Reading side-chain swaps in an antibody against a RelE/ParE family toxin

The target is a type II toxin-antitoxin system RelE/ParE family toxin from Isosphaeraceae: MKYRVVVTARARADAVEAFRWMFERSPDAAARWYVGLEKAIAALAETPMRHPVAEEESEHLGIPLRQMLYGRRRGVHRILFSIEHDVVTLHFIRHGAQGPIEH

The starting antibody Fv, with heavy and light chains each numbered sequentially, is the first reference: VH: QVQLVESGAEVKKPGSSVKVSCKASGGSISDLDISWVRQAPGQGPEWMGGIVPSLGTTKYAPKFQGRVTITADDFAGTVYMELSSLRSEDTAMYYCAKLEFSLLRSYLDVWGKGTTVTVSS VL: QSVLTQPPSVSAAPGQKVTISCSGSSSIMGVVHISWYQQLPGTAPKLLIYDNNKRPSGIPDRFSGSKSGTSATLGITGLQTGDEADYYCGTRDMNILDGYVFGGGTKLTVL

Predicted structure:
Amino acid sequence: MKYRVVVTARARADAVEAFRWMFERSPDAAARWYVGLEKAIAALAETPMRHPVAEEESEHLGIPLRQMLYGRRRGVHRILFSIEHDVVTLHFIRHGAQGPIEH
Amino acid sequence: QVQLVESGAEVKKPGSSVKVSCKASGGSISDLDISWVRQAPGQGPEWMGGIVPSLGTTKYAPKFQGRVTITADDFAGTVYMELSSLRSEDTAMYYCAKLEFSLLRSYLDVWGKGTTVTVSS
Amino acid sequence: QSVLTQPPSVSAAPGQKVTISCSGSSSIMGVVHISWYQQLPGTAPKLLIYDNNKRPSGIPDRFSGSKSGTSATLGITGLQTGDEADYYCGTRDMNILDGYVFGGGTKLTVL
């Protein structure tokens, strides 16, 4: 079964912010990271349920969120998404060291 | 299908301001990312700025930073663009357009028919 | 100081094929998707191609797009006098990712 993947305005803003931070340090690395991010998100169209539930965030926000890790070592980001019917919705993209999500 | 309609043509004096509205129908403005694009006579289109009403955020092209303000009224289904300190070079056709984008994709898929702002001395 | 460079004009006879190029830096062209807009005289621009090579509903397949290396190309086959217009490429501004940028435009003349 193939899911339709939707990116919220919040998740887009998160990606832009991460990209902008990386771009200031290395434009080429930022570009590769952003292209890889798009591919990782597209891959959620297949078996998104295999990614673990983000229990703390799910409870805090009152929606069932799962997480996918993207990146390596200190550059890891958590992609937080929900599944409803055949739609995967990305809600947040957070650096691994970021604090709690606010409303 | 979303449709966008700008307010009517305006003639303004140098140093004044203009506020153009863009009314959306066939969809909720809170689900739309709206851009303003202008086109001076004989020239190509120029992106001025945009608004994401669901986040309440705006971005402006550096050329217009400080002179342009874009706002939205979700209840009225309307986006506004105000350009201040007008000069003759601001004489142009002004469009609102719906910006579709994801991470790497960005395109303006629905355009208003445009409205003329003429700045005459 | 357009990030995207287009030839200022192209021309071809009715029934012929024409291509219009849109060039940018390799770092930009490697990560962005290019769109094309047609502007008939006295009208608003209209989306012609999105995501490099996809057509919106209602755009005939004689309009095509491609992207390779540092360049994107709009192809128009079976030229008609009604195709005489200005053509613009456009993409996301990678310095201001919520922003947008257009090419300088290409005037197509059908002789």

All structures and binding effects here are computed rather than measured, and may be mistaken.

Problem: Does light L97F reduce the binder's predicted affinity for the target?

Solution: No, it leaves it about as is. In CDR-L3, Leu97 rests against Val16 on a target helix, whereas phenylalanine only grazes target Arg20. The Val16 contact appears dispensable here, and the reference stays.

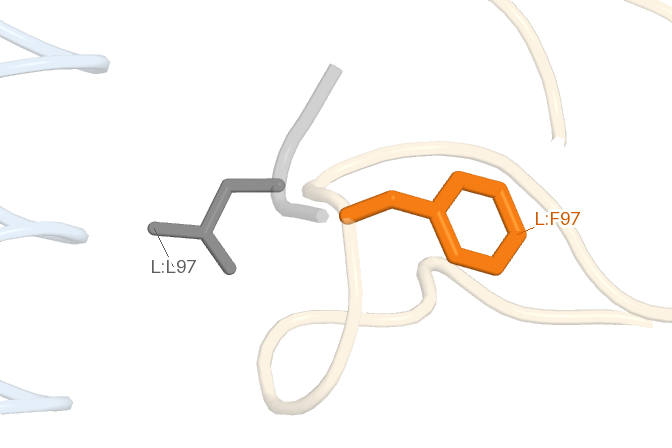
Light L97F, with the old side chain gray and the new one orange; target residues, blue in these close-ups, are too distant to be drawn. Here and below, any dashes link polar atoms that lie close in one sampled model; the discussion ignores those that don't recur across predictions.

Problem: Is heavy F101L likely to make the binder stickier toward the target?

Solution: No, likely unchanged. Phenylalanine and leucine at this CDR-H3 position both lie against target Arg12, and light Leu97 picks up target Ala13. Either can presumably cover the arginine's hydrocarbon stem, so the ring seems unnecessary. The swap is not kept.

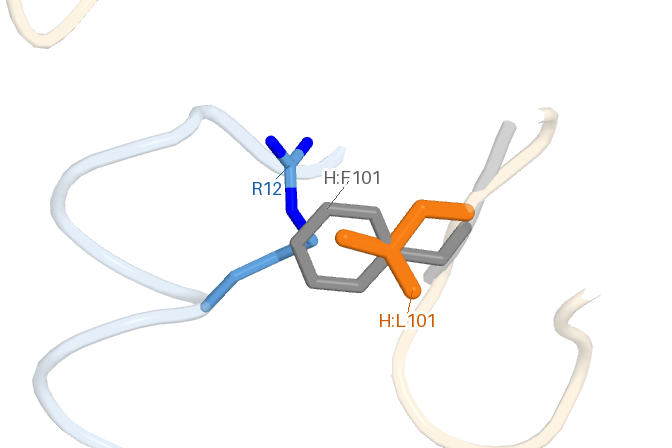
Heavy F101L beside target Arg12.

Problem: Were the binder to carry light M94P, how would it fare against the reference?

Solution: Likely worse. Met94 in CDR-L3 leans on target Phe19, and with proline no reliable binding pose emerges. Proline lacks methionine's reach and restricts the backbone, either of which could explain the decline. Methionine stays.

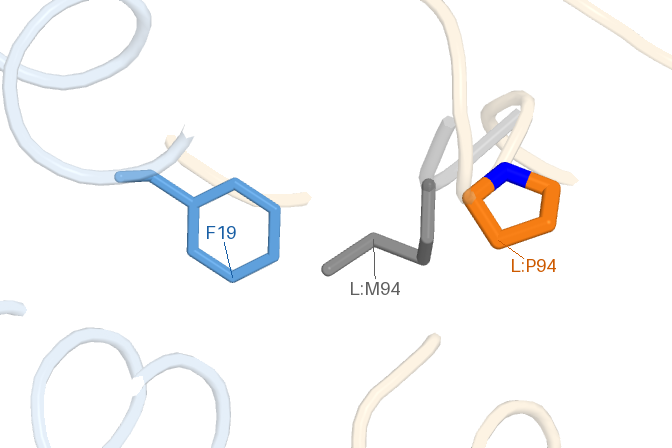
Light M94P overlaid on the reference pose, with target Phe19.

Problem: True or false: light S27A strengthens predicted binding to the target.

Solution: False; it is essentially unchanged. Ser27 in CDR-L1 has no consistent partner, while alanine meets target Phe23. Light Met94 also gains target Val16, and light Leu97 gains target Arg20. These small nonpolar contacts apparently add little, and the reference stands.

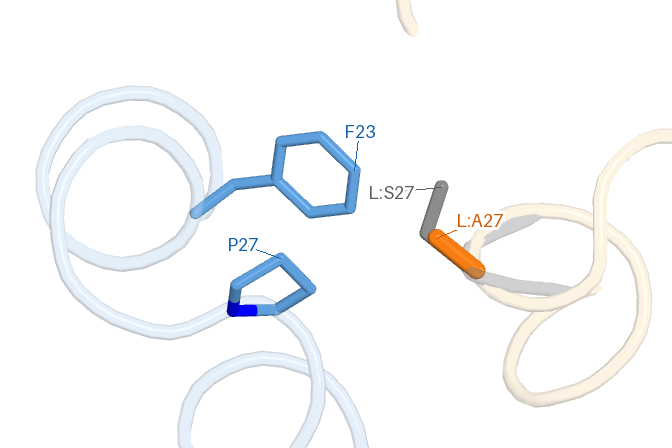
Light S27A with target Phe23 and Pro27.

Problem: What is the expected binding outcome of heavy L55V + L103I?

Solution: Likely impaired relative to the reference. Leu55 in CDR-H2 covers target Ala9 and Arg10. Leu103 in CDR-H3 nestles among target Tyr34, Leu37, Glu38 and Ile41, its backbone hydrogen-bonding to that tyrosine. The variant cannot be placed with confidence. Both new side chains branch close to the backbone, which may spoil the fit, but this design cannot separate their effects. Neither is kept.

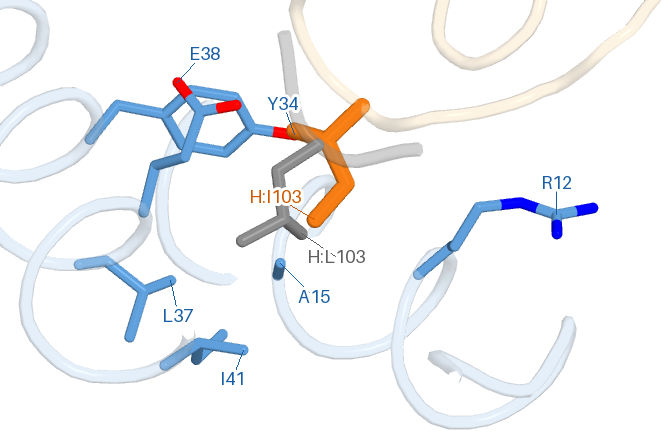
Heavy L103I overlaid on the reference pose, with target Arg12, Ala15, Tyr34, Leu37, Glu38 and Ile41.

Problem: In which direction does light M94R shift predicted affinity?

Solution: Downward; affinity likely drops. Arginine replaces the methionine that meets target Phe19, and the modelled pose becomes uncertain. Since a long, charged residue fares poorly here, as does short, rigid proline, the site probably favors a flexible nonpolar side chain. The reference stays.

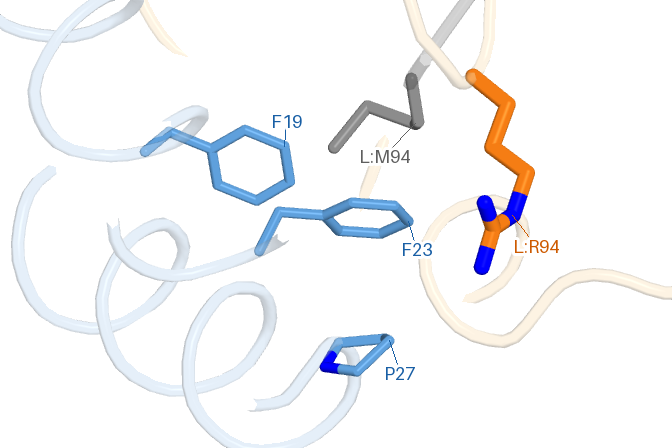
Light M94R overlaid on the reference pose, with target Phe19, Phe23 and Pro27.

Problem: Does heavy S102N reduce the binder's predicted affinity?

Solution: No, it stays about level. Ser102 in CDR-H3 just brushes target Arg12 and Glu38, and asparagine finds no lasting contact. Target Tyr34 loses its hydrogen bonds with light Arg92 and the heavy Leu103 backbone, which suggests these contribute little. The swap is set aside.

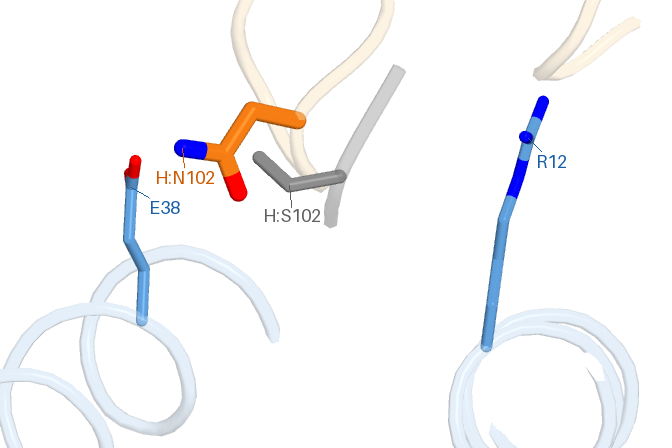
Heavy S102N with target Arg12 and Glu38.

Problem: Is heavy L55V alone likely to make the binder stickier?

Solution: No, likely unchanged. The shorter valine gives up leucine's contacts with target Ala9 and Arg10, and the salt bridge from heavy Asp33 to target Arg12 disappears. The contacts do not explain why this costs so little. The earlier paired decline now points to heavy L103I, alone or in combination. Leu55 stays.

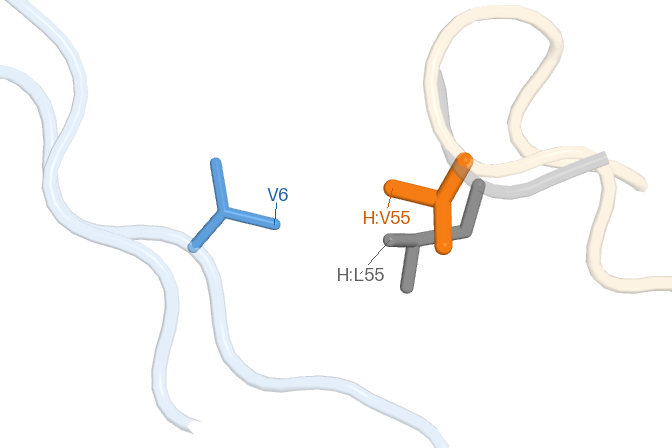
Heavy L55V with target Val6.

Problem: Were the binder to carry heavy L104F, how would it fare?

Solution: Likely on par with the reference. Leu104 in CDR-H3 touches target Tyr34, Val35 and Glu38. Phenylalanine instead meets target Ala15, Tyr34 and Leu37, and takes over the backbone hydrogen bond to Tyr34 from heavy Leu103, which now reaches target Val7. This looks like an even trade of packing, and it is not kept.

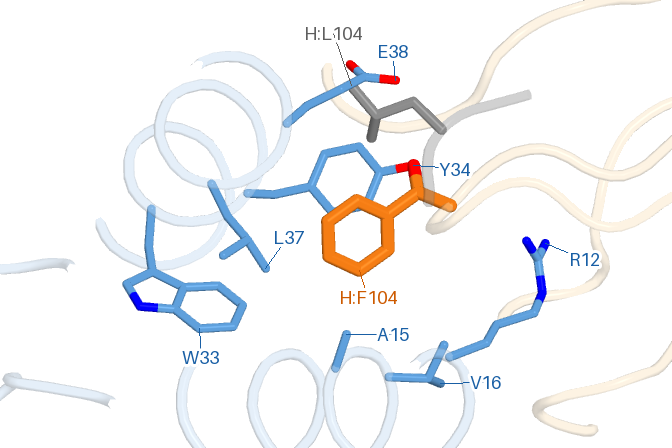
Heavy L104F among target Arg12, Ala15, Val16, Trp33, Tyr34, Leu37 and Glu38.

Problem: True or false: heavy F101L + light L97I strengthens predicted binding.

Solution: False; it is much the same. Heavy Leu101 still lies along target Arg12 and adds a backbone hydrogen bond to it. Light Ile97 exchanges target Val16 for Ala13, while heavy Leu55 slips off target Ala9. These nonpolar replacements seem to shuffle contacts without net benefit, so the reference holds.

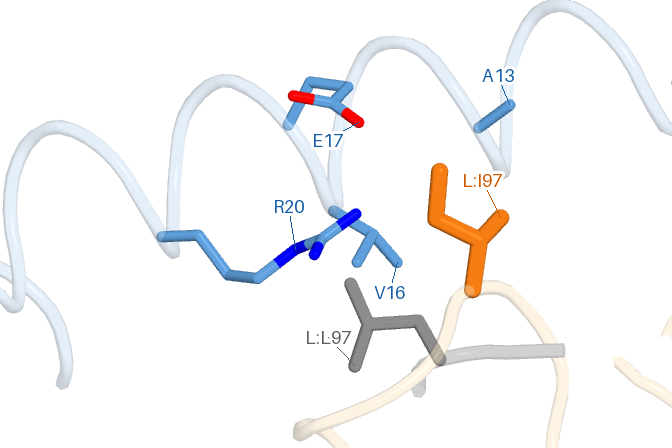
Light L97I with target Ala13, Val16, Glu17 and Arg20.

Problem: What binding outcome is expected from light V31D?

Solution: Likely impaired. Val31 in CDR-L1 sits against Ala31 on a target helix, and with aspartate there is no dependable pose. Pressing a carboxylate onto a nonpolar surface probably strips away its water without offering a compensating partner. Valine stays.

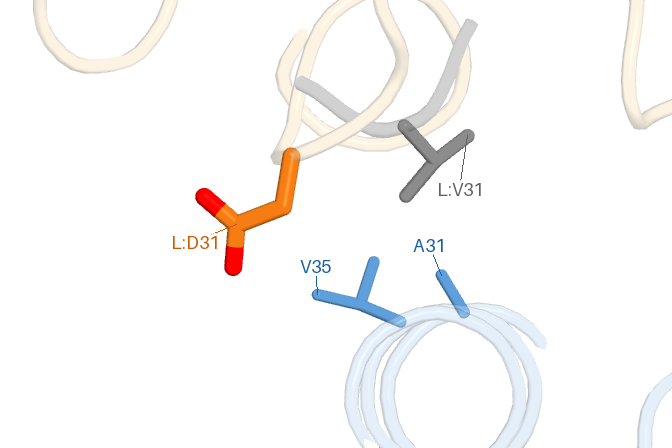
Light V31D with target Ala31 and Val35.

Problem: Which way does heavy F101H + S102W shift predicted affinity?

Solution: Upward; affinity likely rises by a large margin. His101 keeps phenylalanine's packing against target Arg12 and adds a hydrogen bond. Where Ser102 hardly reached the target, tryptophan spans target Val7, Glu38 and Ile41 and hydrogen-bonds to the backbone of target Val5. Its broad ring plausibly fills a space between strand and helix that serine and asparagine leave empty.

Elsewhere, heavy Leu104 trades target Glu38 for Val16 and Phe19, light Leu97 gains target Ala13, and target Tyr34 loses its hydrogen bonds to heavy Leu103 and light Arg92. Neither swap is tested alone, so the credit belongs to the pair. This design becomes the reference.

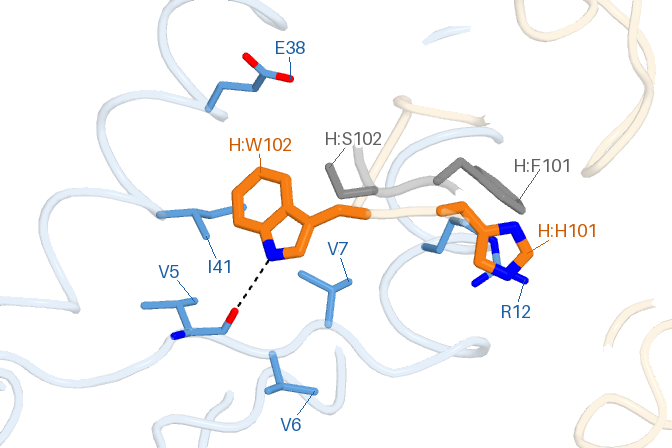
Heavy F101H + S102W with target Val5, Val6, Val7, Arg12, Glu38 and Ile41.

Problem: Does light G30R reduce the binder's predicted affinity?

Solution: No, it raises it greatly. Gly30 in CDR-L1 only skims target Val35, whereas arginine forms a salt bridge with target Asp28 and lies across target Ala31. A positive tip for the acid and a long stem for the alanine probably account for the gain. Heavy Trp102 adds packing with target Val5, heavy Leu103 exchanges target Ala15 and Leu37 for Val7, and heavy Leu104 leaves target Phe19. The swap joins His101 and Trp102 in the new reference.

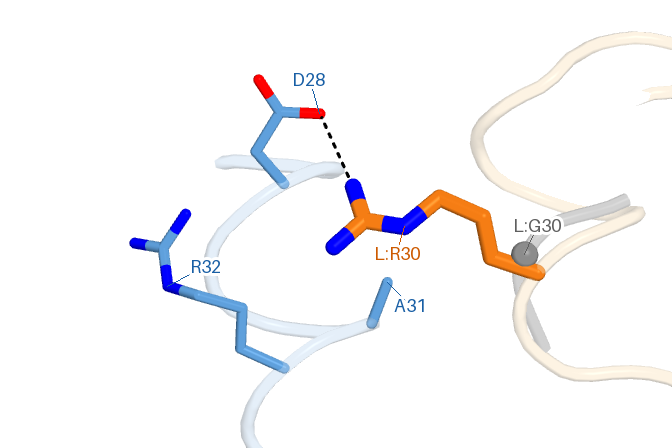
Light G30R with target Asp28, Ala31 and Arg32.

Problem: Is heavy H101L + light N95L likely to make the binder stickier?

Solution: No, likely far less sticky. Heavy Leu101 loses histidine's hydrogen bond and most of its contact with target Arg12. Light position 95, in CDR-L3, only grazes target Arg20 with either residue. Heavy Asp33 loses its bridge to target Arg12, and heavy Leu103 and Leu104 release target Tyr34 and Val16, respectively. Histidine may help organize this loop, but leucine was tolerated there before Trp102 arrived, and light N95L could share the blame. The reference stays.

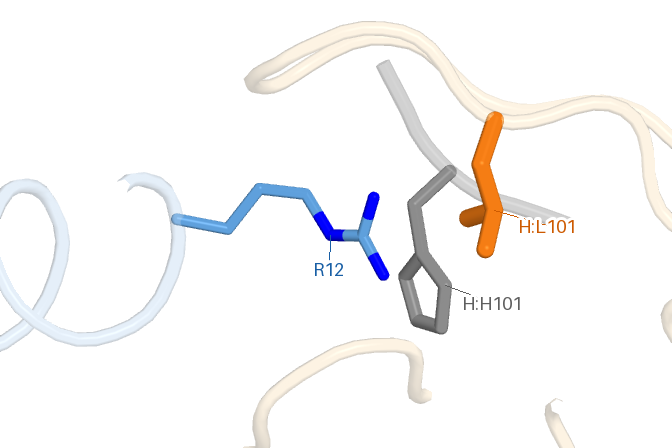
Heavy H101L beside target Arg12.

Problem: Were the binder to carry heavy L103I + light L97T, how would it fare?

Solution: Likely worse than the reference. Heavy Ile103 retains target Tyr34, Glu38 and Ile41 but misses Val7. Light Thr97 keeps target Ala13 and Val16 and hydrogen-bonds to target Arg20, as does the light Asn95 backbone. Heavy Leu104 gains target Phe19, and light Met94 gains target Phe23. However, heavy Trp102 loses its hydrogen bond to target Val5, light Ile28 leaves target Phe23, and light Arg30 leaves target Ala31. Both designs containing heavy L103I decline, suggesting that leucine's shape matters, though that swap is never isolated. Neither swap is kept.

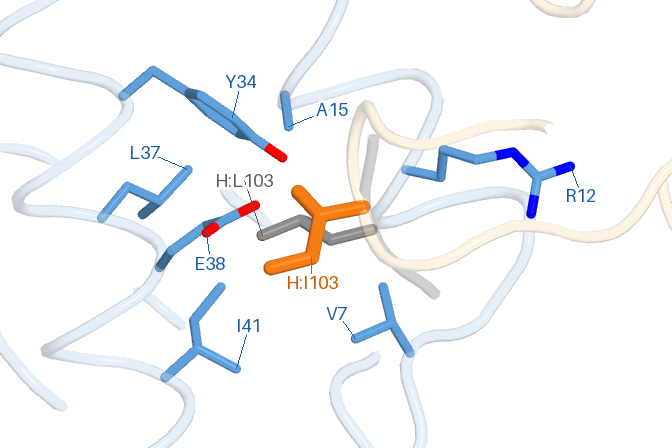
Heavy L103I with target Val7, Arg12, Ala15, Tyr34, Leu37, Glu38 and Ile41.

The best design overall carries heavy F101H + S102W + light G30R, with a confidently modelled interface and far better predicted binding than the start: VH: QVQLVESGAEVKKPGSSVKVSCKASGGSISDLDISWVRQAPGQGPEWMGGIVPSLGTTKYAPKFQGRVTITADDFAGTVYMELSSLRSEDTAMYYCAKLEHWLLRSYLDVWGKGTTVTVSS VL: QSVLTQPPSVSAAPGQKVTISCSGSSSIMRVVHISWYQQLPGTAPKLLIYDNNKRPSGIPDRFSGSKSGTSATLGITGLQTGDEADYYCGTRDMNILDGYVFGGGTKLTVL

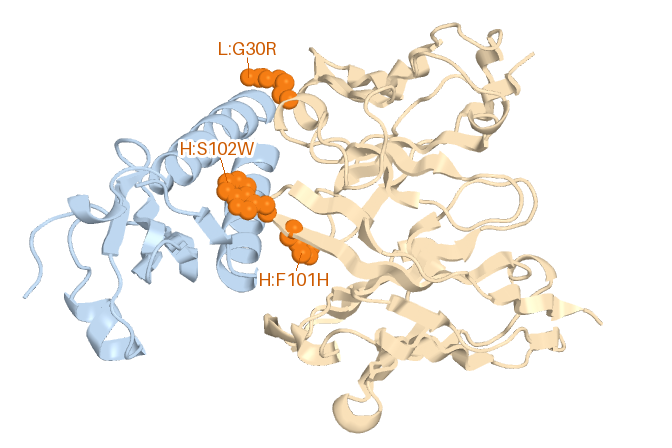
The final complex, with the target pale blue, the binder pale orange and the changed side chains as orange spheres.

For this target, the predictions favor a CDR-H3 that pairs a hydrogen-bonding ring at heavy 101, facing target Arg12, with a large aromatic at heavy 102, reaching target Val5, Val7 and Ile41. Beside them, leucine suits heavy 103 against target Val7, Tyr34, Glu38 and Ile41, and a bulky nonpolar residue suits heavy 104 against target Val16 and Tyr34.

On the light chain, they favor arginine at 30 opposite target Asp28, a nonpolar residue at 31 against target Phe19, Ala31 and Tyr34, and methionine at 94 on target Phe19. The final model also matches target Arg12 with heavy Asp33 and light Asp98, despite the like charge of nearby light Arg92, and target Glu38 with heavy Arg105; no swap tests these residues directly.

The predictions discourage aspartate at light 31, proline or arginine at light 94 and, less certainly, isoleucine at heavy 103 or replacing heavy His101 once Trp102 is present. Modest nonpolar changes at heavy 55 and 104 or light 27 and 97 make little predicted difference. The large gains come with designs that give a tiny, scarcely engaged residue the reach and chemistry to meet the target surface opposite it.